Tuning a minibinder against a viral tail protein

Our target is a tail protein from a viral metagenome, possibly just one domain of it: MRAQITHRMEKVGPETVAILDDVTSGTFTFRKSGWLRAIEWESSNYASAATFTIAIADADGFTLYTSGALAHDSSGYIADVNRIIVDEEHTVTVTTGDPGVGGASINVTLLMER

Our starting binder has 73 residues: ESYKQRLIRKPMKLIKKVKKKSNSPSVKKLLKFMEKELKKMEKNDDGPEPSEDEAATYFSIYRTLKRILKAVQ

The site on the target has a hydrophobic stretch, with W35, I84 and V86, and an acidic patch, with D58, D60 and E88, beside F62 and L64. The binder meets it with its first and third helices and a loop. Plausible as they may seem, all structures and binding effects here are computed, not measured. Each round mutates the best design so far, which we call the parent.

We begin with A55K. The binder's A55, on the third helix, nestles against target W35 and I84. Once A55K is made, the binder is predicted to grip more loosely than the parent. No reliable bound structure emerges, probably because a charged side chain suits this greasy spot poorly.

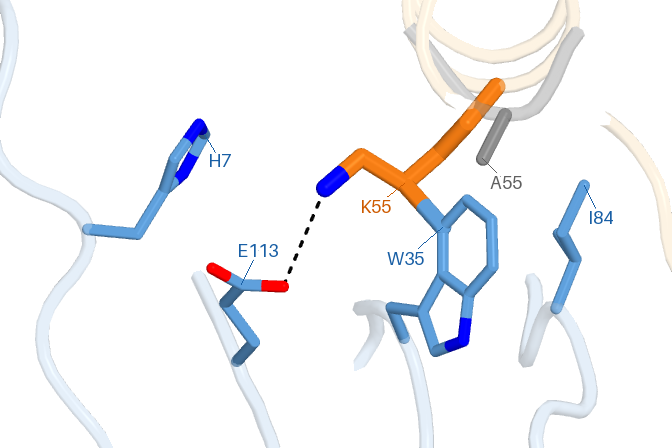
A55K near target W35 and I84, with the old side chain gray, the new one orange and target residues blue. Dashes in these pictures mark polar contacts in a single prediction; the text goes by what most predictions agree on, which may be fewer bonds.

Next is F59V, a turn further along, where the ring lies against target G34, W35 and I84. The predicted outcome, compared with the parent, is a loss. The binder's placement becomes uncertain; valine may be too short to fill the space.

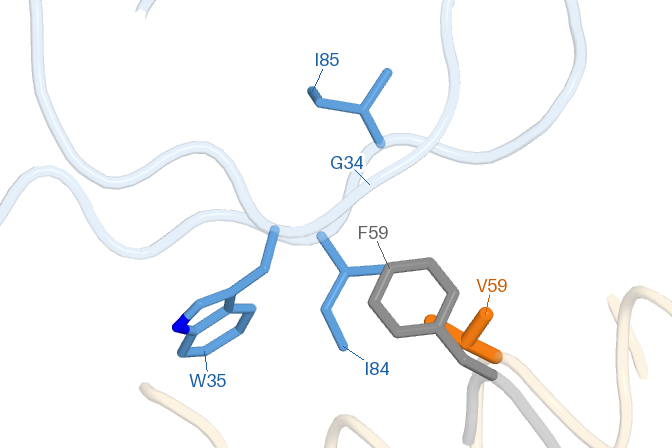
F59V with target G34, W35, I84 and I85.

On the first helix we try Y3A. This tyrosine rests on target L64 and R83 and hydrogen-bonds to the backbone of I84. Honestly, the Y3A mutant looks like a step backward in the prediction. There is no trustworthy complex, and alanine presumably gives up too much contact surface.

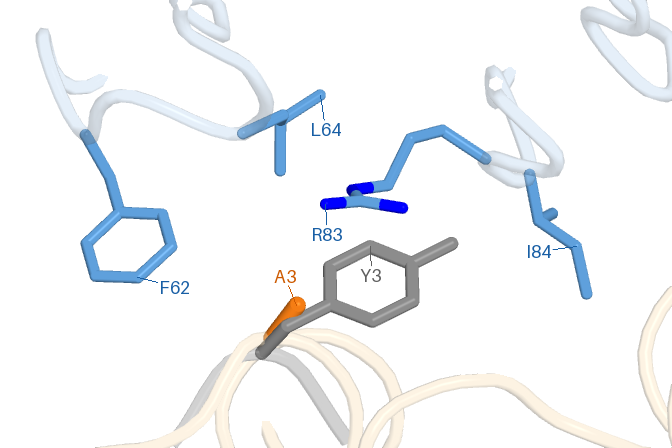
Y3A with target F62, L64, R83 and I84.

Now E52R. The glutamate touches target W35 and pairs with R37, but sits near the like-charged E113. For the complex, this variant is predicted to be affinity-neutral. Arginine keeps W35 and pairs with E113, but now faces R37, so we seem to trade one attraction and repulsion for another. We keep the parent.

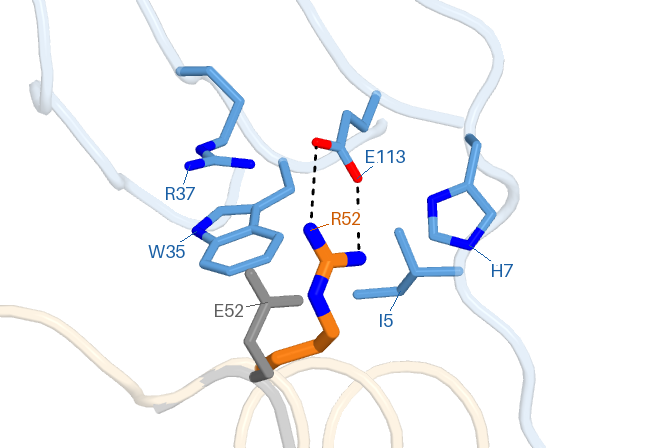
E52R with target W35, R37 and E113.

Y3F removes just the hydroxyl from the tyrosine that meets target L64, R83 and I84. With it, the binder is expected to hold about as tightly as the parent. The hydrogen bond goes, the ring settles against target F62 and L64, and binder K66 picks up target D87. Set beside alanine, this suggests the ring matters more than the hydroxyl. The tyrosine stays.

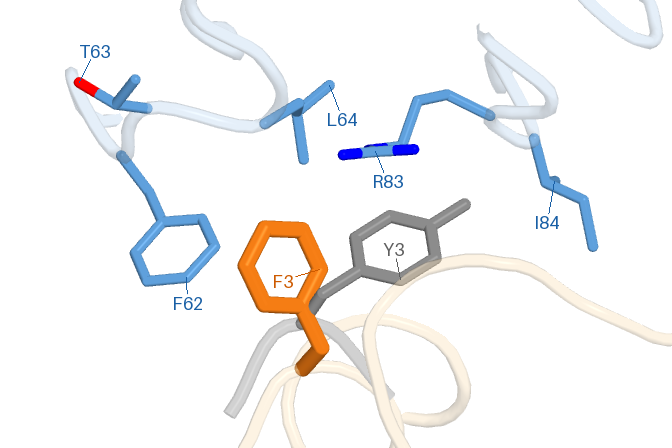
Y3F with target F62, L64, R83 and I84.

That brings us to R6H. The arginine forms salt bridges with target D58 and D60 and leans on F62. Here the predicted outcome is a large gain over the parent. Histidine hydrogen-bonds to D58 and still lies against D60 and F62. A compact polar ring may fit better than a long, flexible chain, though the contacts hardly explain so large an effect. R6H is carried forward.

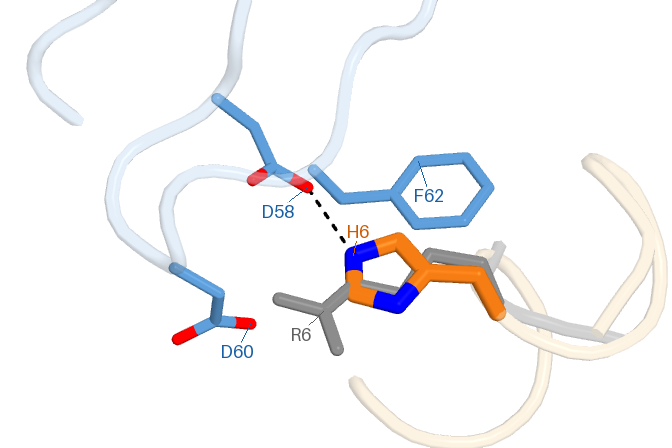
R6H with target D58, D60 and F62.

The next round combines E52K, A55I and A56Y. E52 meets target W35 and R37, A55 meets W35 and I84, and A56 has no lasting partner. Honestly, the modelled mutant looks like a wash. K52 loses the salt bridge, I55 keeps the alanine's partners, and Y56 reaches target H7, W35 and E113. Meanwhile binder E49 and P50 let go of the target, so gains and losses may cancel. The parent stands.

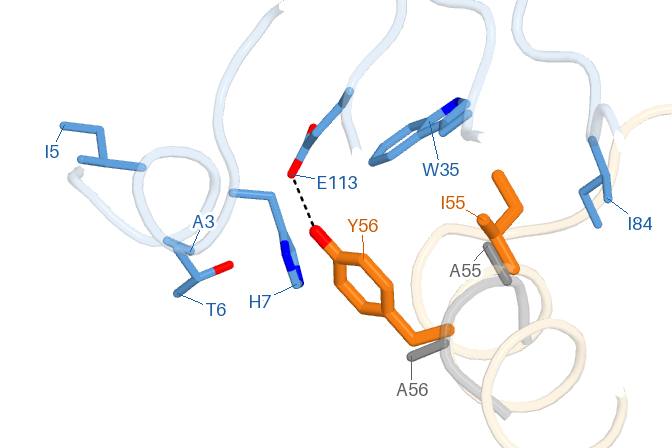
A56Y and A55I with target H7, W35, I84 and E113.

In the loop we make P48D, at a proline that only grazes target R83. This variant is predicted to enhance affinity. The aspartate also just brushes R83, so the contacts offer no explanation; a negative charge near the arginine, or a freer backbone, might help. This becomes the parent.

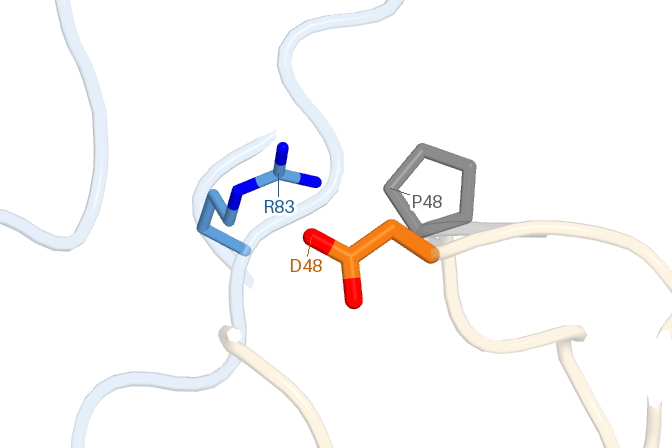
P48D beside target R83.

Then comes K10Q. In this parent, the lysine forms salt bridges with target D58, D60 and E88 and touches V86. Once K10Q is made, the computed grip is far looser. Glutamine hydrogen-bonds to D58 and E88, and binder K13 takes up D60, but that apparently cannot replace a positive charge amid the acids.

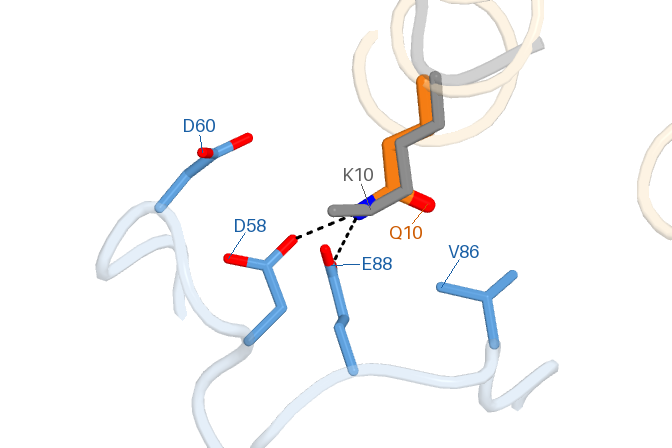
K10Q with target D58, D60, V86 and E88.

Now we take Y3F, K13Q and E52D together. Y3 lies against target F62, L64 and R83 and bonds to I84, K13 skims D60, and E52 meets W35 and R37. The predicted outcome against the parent is a heavy loss, with no dependable bound arrangement. Y3F alone was tolerated in an earlier parent, but we cannot assign the blame here.

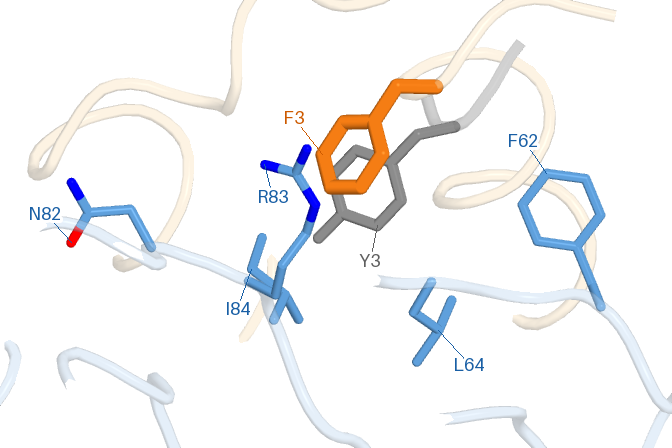
Y3F, laid onto the earlier design's pose, with target F62, L64, R83 and I84.

Another round joins D48H, F59V and S60A. D48 grazes target R83, F59 covers G34, W35 and I84, and binder S60 makes no steady contact. Honestly, this mutant looks like a big step backward in the prediction. H48 and A60 hold nothing, V59 scarcely reaches I84, and binder K66 nears the like-charged target R31. Valine hurt on its own, so it probably contributes.

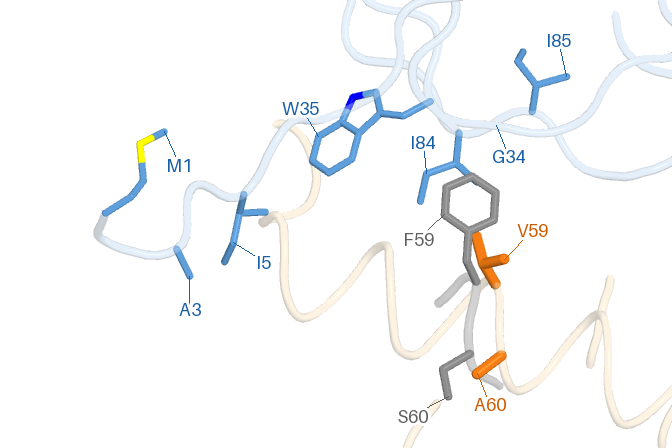
F59V and S60A with target G34, W35, I84 and I85.

We return to the first helix for H6Y, where histidine bonds to target D58 and rests on D60 and F62. This change is predicted to reduce affinity sharply. Tyrosine keeps D58 and F62 and reaches L64, but leaves D60, and binder K10 loses its bridge to D60 too. The larger ring perhaps disturbs the fit at the acidic patch.

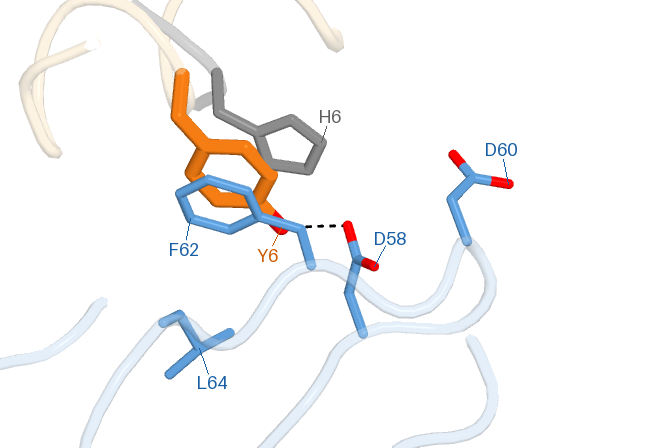
H6Y with target D58, D60, F62 and L64.

Next, Y62D replaces a binder tyrosine that leans on target V86. With it, the binder is expected to hold far more loosely than the parent. No convincing complex forms. Lost cover over V86, or an acid near target D87, may be more than this particular parent can absorb.

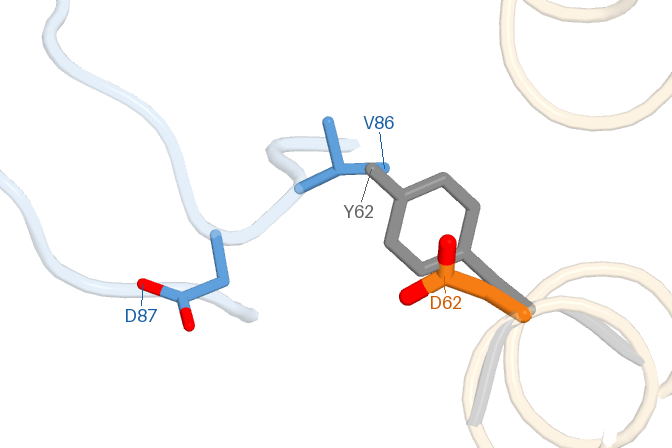
Y62D, laid onto the earlier design's pose, with target V86 and D87.

Y62K puts the opposite charge at that same contact with target V86. The computed outcome, relative to the parent, is a large loss. Lysine still touches V86 and binder K66 pairs with target D87, but binder F59 slips off W35 and H6 sits less snugly on D58. In this parent, the ring may steady other contacts.

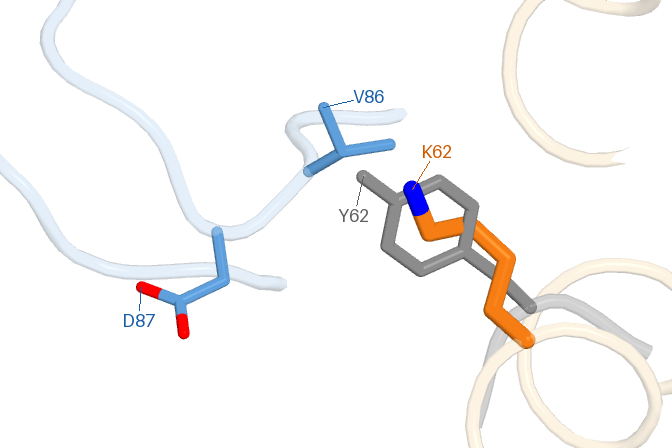
Y62K with target V86 and D87.

We then combine Y3T, D48E and F59Y. Y3 meets target F62, L64, R83 and I84, D48 brushes R83, and F59 meets G34, W35 and I84. Honestly, the modelled mutant looks like a major step backward. The binder shifts, and none of the new residues keeps a steady contact. Altering both aromatic anchors at once is a plausible cause, though no mutation is isolated.

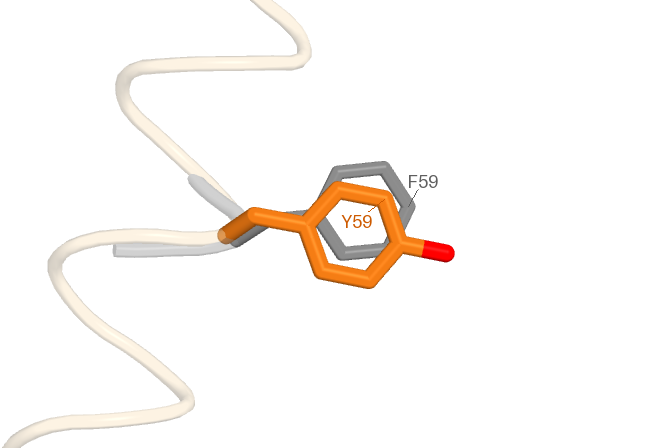
F59Y, with the old binder laid onto the new pose and no target residue close enough to draw.

Now consider P50N, F59L and K70R. P50 touches target I84, F59 lies on G34, W35 and I84, and K70 has no regular partner. For the complex, this variant is predicted to enhance affinity. N50 keeps I84 and adds backbone hydrogen bonds with target W35 and N82, while the backbone of binder D48 bonds to R83. L59 holds G34 and I84, R70 stays free, and binder E52 loses target R37. Unlike proline, asparagine has a backbone NH to donate, which may help secure the loop, but the credit belongs to the set. All are carried forward.

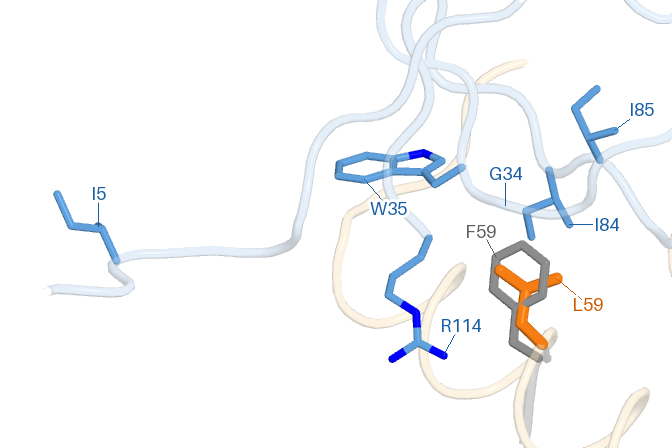
F59L with target G34, W35, I84 and I85.

On this parent we try Y62D, again replacing the tyrosine against target V86. Once it is made, the predicted grip is about as tight as the parent's. Aspartate touches V86, and binder L59 now reaches it too, though K10 no longer does. Leucine's extra cover or the better-attached loop may cushion a mutation that was so costly before. We keep the tyrosine.

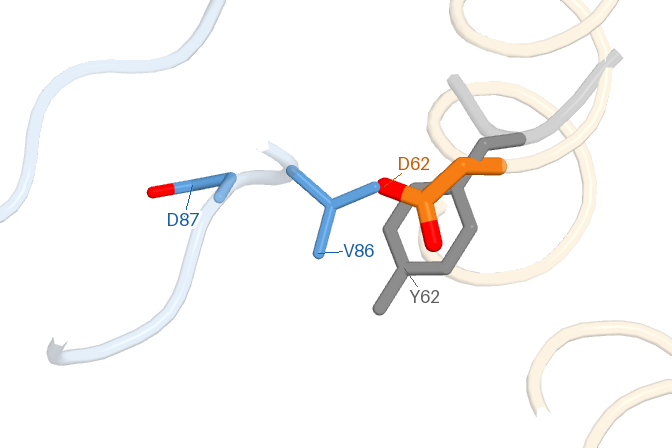
Y62D with target V86 and D87.

The best design overall carries R6H, P48D, P50N, F59L and K70R, and is predicted to bind far better than the start, with a confidently modelled interface: ESYKQHLIRKPMKLIKKVKKKSNSPSVKKLLKFMEKELKKMEKNDDGDENSEDEAATYLSIYRTLKRILRAVQ

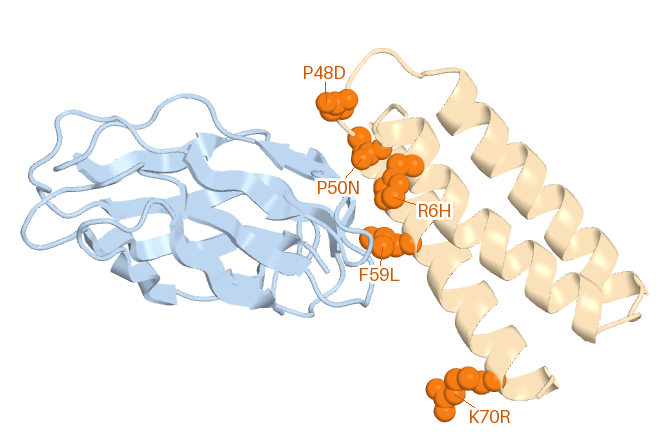
The final complex, with the target pale blue, the binder pale orange and side chains that differ from the start as orange spheres.

So what does this target want? On the binder's first helix, the predictions favor an aromatic ring at position 3 against target F62 and L64, histidine over arginine or tyrosine at 6, and a positive lysine at 10 for the acidic patch. In the loop, they favor aspartate at 48 and a backbone able to hydrogen-bond along target N82 and R83, as seen with asparagine at 50.

Over target W35, I84 and V86, they favor hydrophobic cover from binder L7 and Y58, both untested, a nonpolar residue at 55, and phenylalanine or, in the final combination, leucine at 59. Reversing the charge at 52 makes little predicted difference. They argue against lysine at 55, valine at 59, a small residue at 3 and losing the charge at 10. Tyrosine is the safer choice at 62, where tolerance for a charge depends on the rest of the binder.